The target is an archaeal DUF2203 family protein.

Target sequence: MSSEEGRILSTSFGSSNQGENHLFTPQEATRMLPDVREKMKALIEKKKLLDAQKDEVERYNLIGLRTDGSIEKAKRLDFLAEDMMKTIRELEDLGLTVRDIDFGLVDFPAERYGEKVFLCWRYGEEEVGYWHRPEEGFGGRRALKNQLVSPYLVS

Starting minibinder: MDEFEILVIASLHSILVYKLSKIRNRNVRYKLLYFLLKGGEEEEDDDDEEAAEIKRLIRELLKIAKKNGIPKEFIKMRLIIILFDIPPDSQ

Backbone model:
């Protein structure tokens, strides 16, 4: 009940996997993983490229030391950043949240006993098998199988 | 070349890196990313006080950097990288 009240600003109650107001079951979230995994893989790889340029840029950053290669590399980084933002937007348009790119962490909004929670998935995990309260994050996540009653039992 | 202004650039950049690393709100981080990707020079009024202060500092930094021949791409790139790192306590 209270988790639904946190979504009142959007009057859309979608039964699809799209939209920020959609609440996921673990089953729905796991079915989305082929697409989510592909997008997260691309995002993680692009972040590594971004980070790899950081050290070189820091060596040239303050005195106006310019070479044609350095300027071209900086422009390439702008394009890379725009592409990363597009991928993040695509993931969030599916109704989920990218929490940490390097760690590969994704949260799916869900409901447990009438309260807003997140289903928690990390890139490399074969299924969506964890949940946490909004304030707890990855460090406080709990396995779905340790419950007498499934977190997605909301029907 | 102005050595004093170069030191000011380095100091402002360090302050911005620190401030950006402390932003918890993802919407504020995305606003700042879009601001930087559009050039970091636009004078848009802000709904968010934290974002507005940081945009002002970014504009000031880019202005002094330009005056001293430092391409804005170098400044923006480092700030963009920090904004893509989510703070540890949001995990």
């Amino acid at each position: 009940m209270s988790s639904e009240e946190g979504r009142i600003l959007s009057t859309s109650f979608g039964s699809s996997n799209q939209g920020e107001n959609h609440l996921f079951t673990p089953q729905e979230a796991t079915r989305m993983l082929p697409d989510v995994r592909e997008k997260m893989k691309a995002l993680i790889e692009k972040k590594k490229l971004l980070d790899a340029q950081k050290d070189e840029v820091e060596r040239y950053n303050l005195i106006g030391l310019r070479t044609d290669g350095s300027i071209e590399k900086a422009k390439r980084l702008d394009f890379l950043a725009e592409d990363m933002m597009k991928t993040i937007r695509e993931l969030e348009d599916l109704g989920l949240t990218v929490r940490d790119i390097d760690f590969g962490l994704v949260d799916f909004p869900a409901e447990r006993y009438g309260e807003k929670v997140f289903l928690c998935w990390r890139y490399g995990e074969e299924e969506v098998g964890y949940w946490h309260r909004p304030e707890e994050g990855f460090g406080g996540r709990r396995a779905l199988k340790n419950q007498l009653v499934s977190p997605y039992l909301v029907s | 070349m102005d050595e004093f202004e170069i030191l000011v650039i380095a100091s402002l950049h360090s302050i911005l890196v620190y401030k950006l690393s402390k932003i918890r709100n993802r919407n504020v981080r995305y606003k700042l990313l879009y601001f930087l990707l559009k050039g970091g020079e636009e004078e848009e009024d802000d709904d968010d006080e934290e974002a507005a202060e940081i945009k002002r500092l970014i504009r000031e930094l880019l202005k002094i950097a330009k005056k001293n021949g430092i391409p804005k791409e170098f400044i923006k790139m480092r700030l963009i990288i920090i904004l893509f790192d989510i703070p540890p306590d949001s995990q």

All structures and binding outcomes here come from prediction, not measurement.

The first trial applies E73->R/F84->Y to helix 4 of the starting binder, the initial working design. E73 grazes target A74, K75 and D78, while F84 sits against target K47, L50, A81, M84 and M85. The result is a large predicted loss, and both replacements are dropped. The variant cannot be placed reliably. A hydroxyl may suit F84's mostly nonpolar pocket poorly, but either replacement could be responsible.

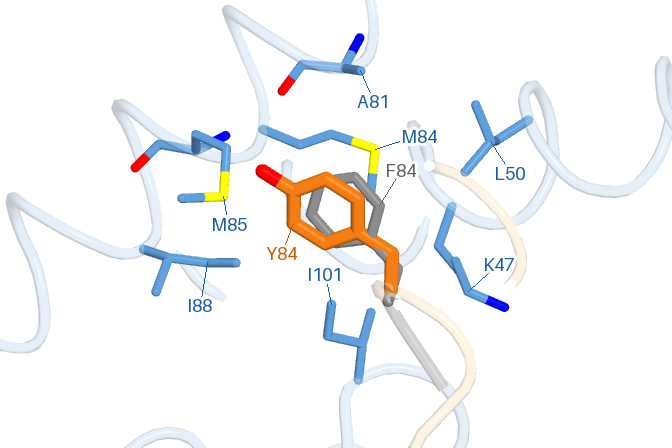
F84->Y laid onto the earlier pose near target L50, A81, M84 and M85, with the old side chain gray, the new one orange and target residues blue. Throughout, dashed lines are the polar contacts of just the one model drawn; a bond that most other predictions lack is treated as absent in the text.

Next comes Y34->K/K76->Q. Y34, in helix 2, rests on target M85, and K76, in helix 4, forms a salt bridge with target D78. The pair is predicted to weaken binding and is discarded. No dependable pose emerges, though giving up both an aromatic contact and a charge pair is a plausible cost.

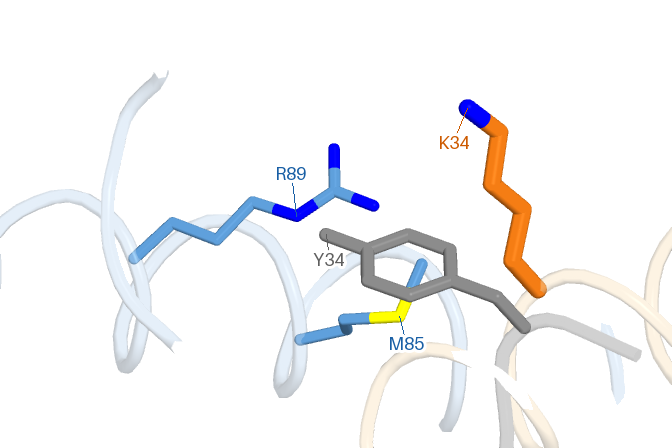
Y34->K beside target M85 and R89.

In M77->D/R78->M, both in helix 4, the original methionine lies against target V57, A74 and L77, and the arginine skims target V57, E58 and N61. Predicted binding is about unchanged, so the working design stays. Binder D77 still touches target A74 and L77 but approaches the like charge of target D78, while M78 meets target V57 and E58. The added packing may offset the repulsion.

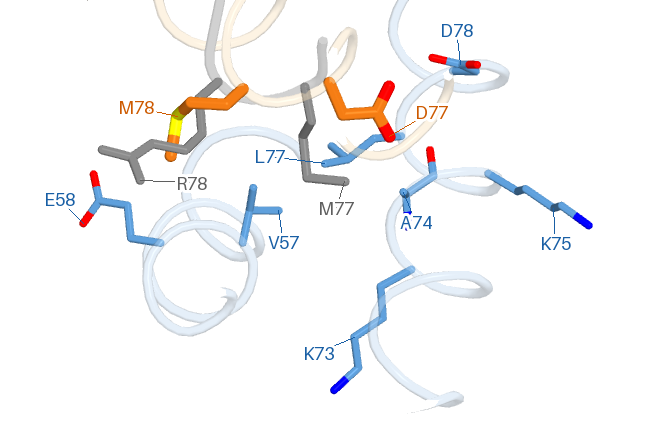
M77->D/R78->M among target V57, E58, A74, L77 and D78.

R78->M/F84->M alters the same lightly engaged arginine and the phenylalanine in the target's L50, A81, M84 and M85 pocket. It comes out behind in the prediction and is not kept. M78 finds no stable partner, and binder M84 stays in the pocket without reaching target K47. A flexible chain may fill this space less well than a ring.

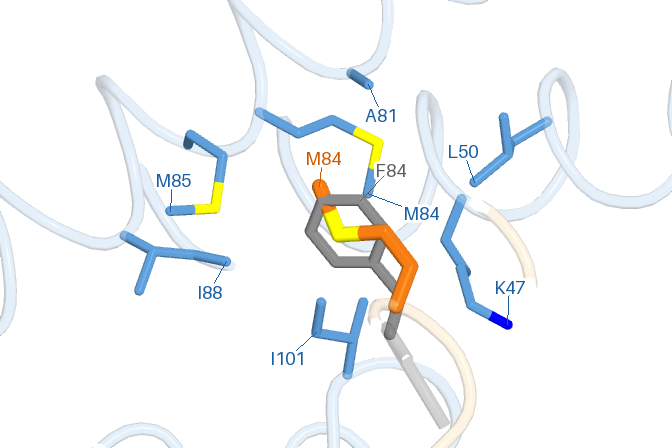
F84->M with target K47, L50, A81, M84 and M85.

Also in helix 4 is F74->V/D85->N. F74 contacts target R66, S70, I71 and A74, while D85 pairs with target K47 but lies near the target's acidic D51 and D102. This trial yields a predicted gain and becomes the working design. The pose shifts, V74 touches only target S70, and N85 hydrogen-bonds to target K47 and D51. Binder P71 and P88 pick up target I71 and D100, respectively. The neutral amide probably relieves repulsion while preserving polar contact, although its effect is not isolated.

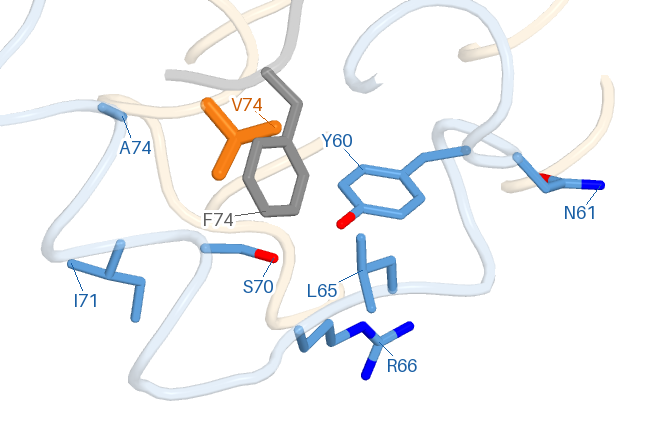
F74->V near target R66, S70, I71 and A74.

K76->Y/M77->F replaces the lysine bridging to target D78 and the methionine now lying on target L77 and D78. By the model, the variant is less likely to bind, and it is set aside. Y76 only brushes target D78, whereas F77 reaches target V57, Y60, L65, A74 and L77. The binder moves, losing helix 2's hydrogen bond to target E92 and Y34's contact with target M85. These losses and the missing salt bridge may outweigh the ring's new packing.

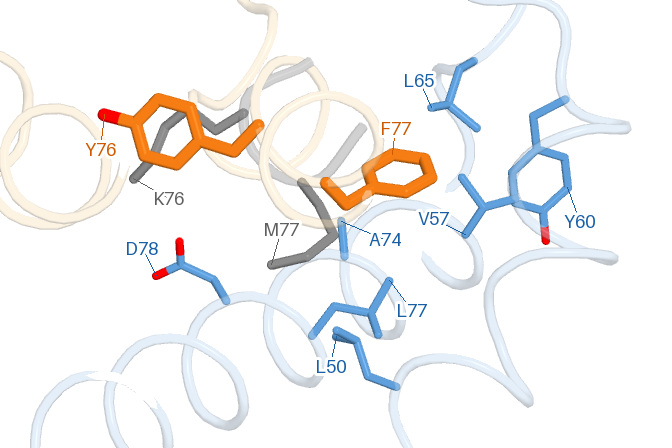
K76->Y/M77->F with target V57, Y60, A74, L77 and D78.

I6->L/F84->L involves a helix 1 contact with target I63 and the pocket phenylalanine, which now also touches target I101. Predicted binding weakens sharply, and neither replacement is retained. L6 has no lasting contact, L84 keeps only target M84, and in the shifted pose Y30 and Y34 leave target M85. Leucine may be too small to anchor the pocket.

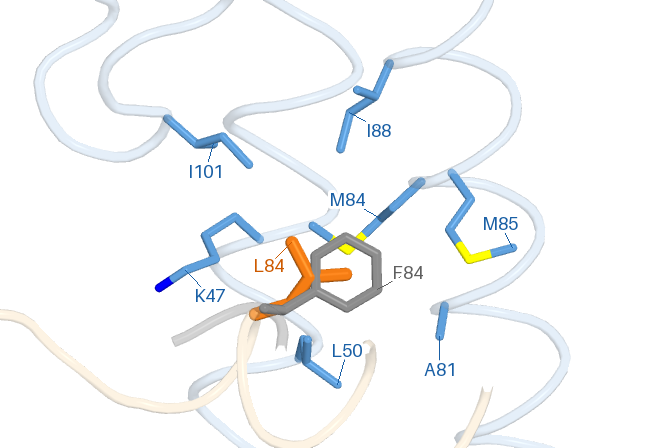
F84->L amid target L50, A81, M84, M85 and I101.

Two loop positions change in I70->V/D89->W. I70 leans on target I63, and D89 makes faint contact with target R99. The variant comes out ahead in the prediction and is the new working design. V70 merely grazes target L62 and R66, but W89 lies against target R99, and their backbones share a hydrogen bond. This attachment to a target strand seems the likelier contributor, though the replacements are only tested together.

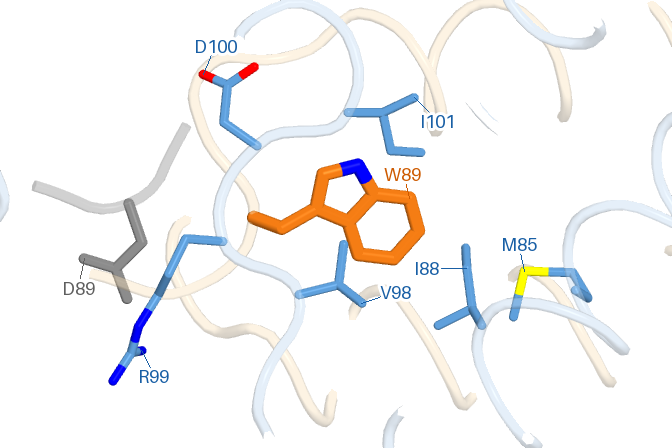
D89->W near target V98, R99 and D100, with the old binder laid onto the new pose.

The following trial is M77->F/P88->V. M77 touches target A74, L77 and D78, and loop residue P88 touches target D100. A predicted loss leaves the working design as it is. F77 now meets target L50, V57 and L77, V88 meets target R99, and Y34 gains a hydrogen bond to target R89. The contacts do not readily explain the loss.

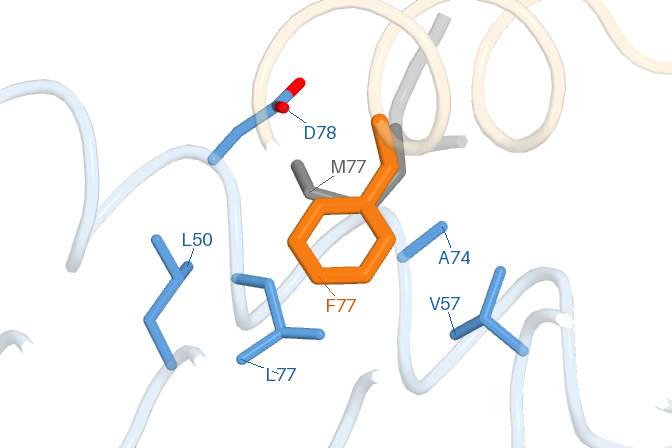
M77->F beside target L50, V57, A74, L77 and D78.

In A10->K/R78->K, the helix 1 alanine has no regular partner, while the arginine contacts target V57 and L62 and hydrogen-bonds to the backbone of target Y60. The pair is predicted to strengthen binding, and both join the working design. K10 skims target L62 and I63. K78 hydrogen-bonds to the backbones of target V57, E58 and Y60 and rests against target Y60 and L62. Its compact ammonium group may fit this cluster of carbonyls better than arginine's broad head, though K10 could contribute.

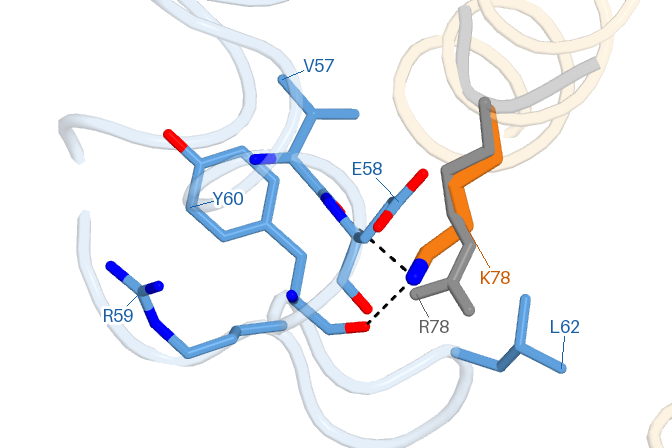
R78->K with target V57, E58, Y60 and L62.

I75->S/P88->V changes two marginal contacts, helix 4's I75 near target L62 and P88 near target R99 and D100. It falls behind in the prediction and is dropped. S75 remains marginal, V88 loses steady contact, and a shift in pose costs helix 2 interactions with target E92 and M85. Both trials containing V88 lose, so proline may usefully stiffen the loop.

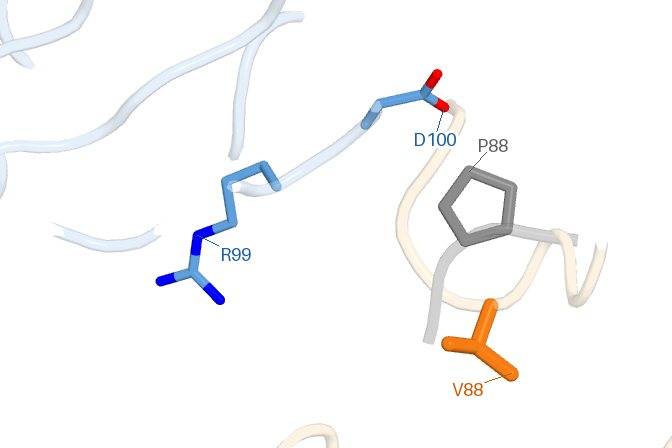
P88->V near target R99 and D100.

With I6->M/R26->E, the starting contacts are I6 on target I63 and helix 2's R26, which bridges to target E92 and lies on target T97, near the target's positive R99. The model makes this variant less likely to bind, so it is not adopted. M6 keeps target I63, but E26 only brushes target R99. The lost salt bridge probably matters more than the repulsion removed.

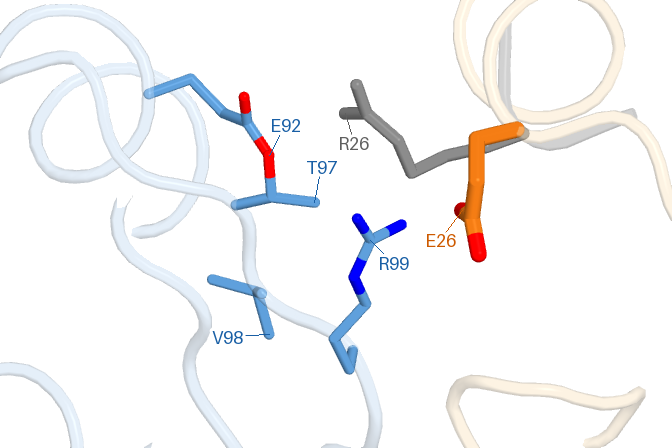
R26->E beside target E92, T97 and R99.

S11->E/M77->A takes a helix 1 serine with no stable contact and the methionine touching target V57, A74, L77 and D78. The prediction is roughly level, and the working design stands. E11 stays unengaged and A77 retains only target A74. Binder I80 and I81 gain contact with target L77, perhaps compensating for the shorter side chain.

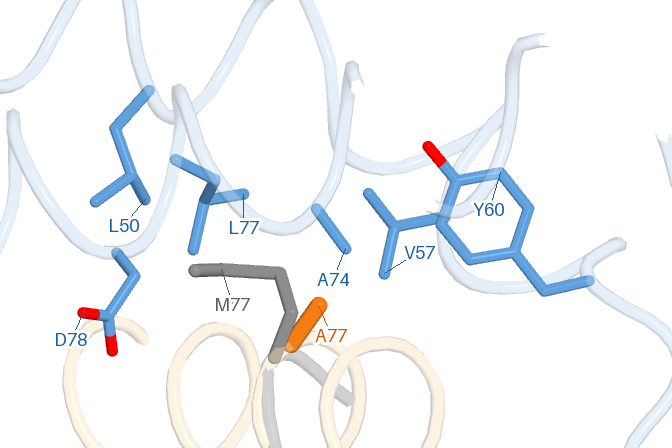
M77->A among target V57, A74, L77 and D78.

E73->R/K78->E reverses two charges in helix 4. E73 lies against target I71 and K75, and K78 holds the target backbone at V57, E58 and Y60. The predicted loss is large, and the pair is rejected. R73 gains a salt bridge to target D78, but binder E78 scarcely reaches target V57. A carboxylate cannot donate hydrogen bonds to carbonyls, which is a likely cause. However, R73 also features in an earlier large loss and may share the blame.

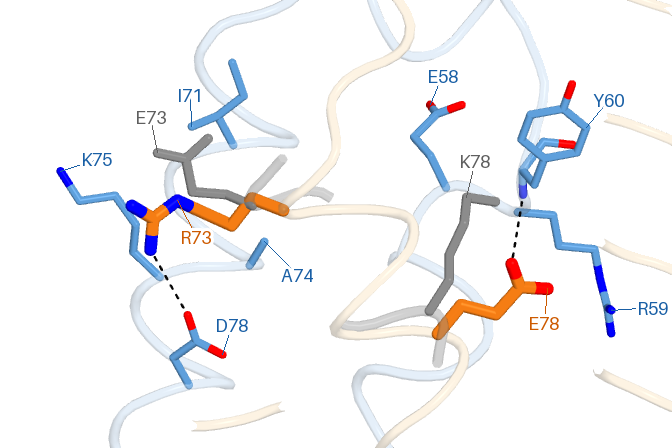
E73->R/K78->E with target E58, Y60, I71, K75 and D78.

In L33->I/K76->R, the helix 2 leucine touches target M85 and the lysine pairs with target D78. Predicted binding hardly moves, and neither is carried forward. I33 and R76 preserve those interactions, presumably because each keeps its predecessor's chemistry.

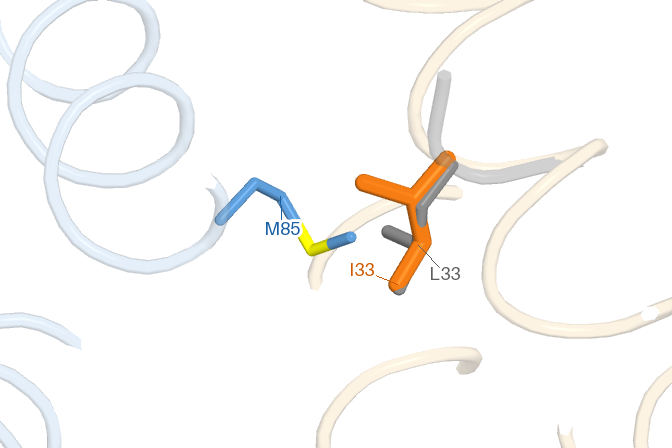
L33->I beside target M85.

The best design combines A10->K/I70->V/F74->V/R78->K/D85->N/D89->W. It comes out far ahead of the start in the prediction, with a confidently modelled interface.

Final sequence: MDEFEILVIKSLHSILVYKLSKIRNRNVRYKLLYFLLKGGEEEEDDDDEEAAEIKRLIRELLKIAKKNGVPKEVIKMKLIIILFNIPPWSQ

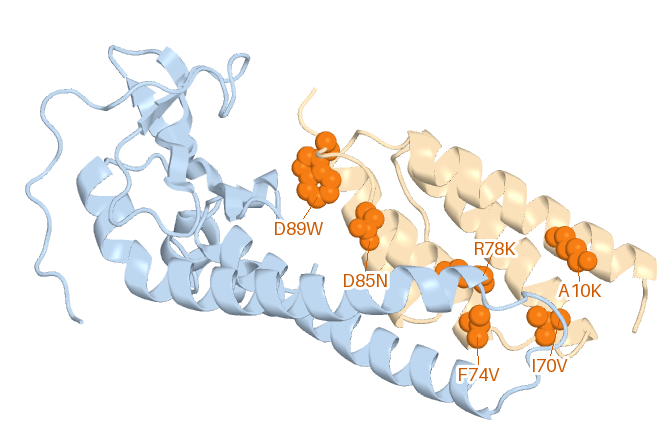
The final complex, with the target pale blue, the binder pale orange and side chains that differ from the start as orange spheres.

The predictions favor nonpolar packing from helices 2 and 4, edged with matched polar groups. Binder Y30, L33, Y34 and L37 gather around target M85, I81 covers target L50, K54 and V57, and F84 fills the pocket between target L50 and M85. Around them, the preferred binder has positive side chains at 26 and 76 for target E92 and D78, lysine at 78 for the target backbone, and a neutral amide at 85 between target K47 and D51. Valine at 74 and tryptophan at 89 also accompany gains, while position 77 tolerates smaller residues.

Because replacements come in pairs, these preferences are inferences. On that basis, the predictions argue against tyrosine, methionine or leucine at binder position 84, acids at 26 or 78, and neutral residues at 76, as well as arginine at 73, phenylalanine at 77 and valine at 88.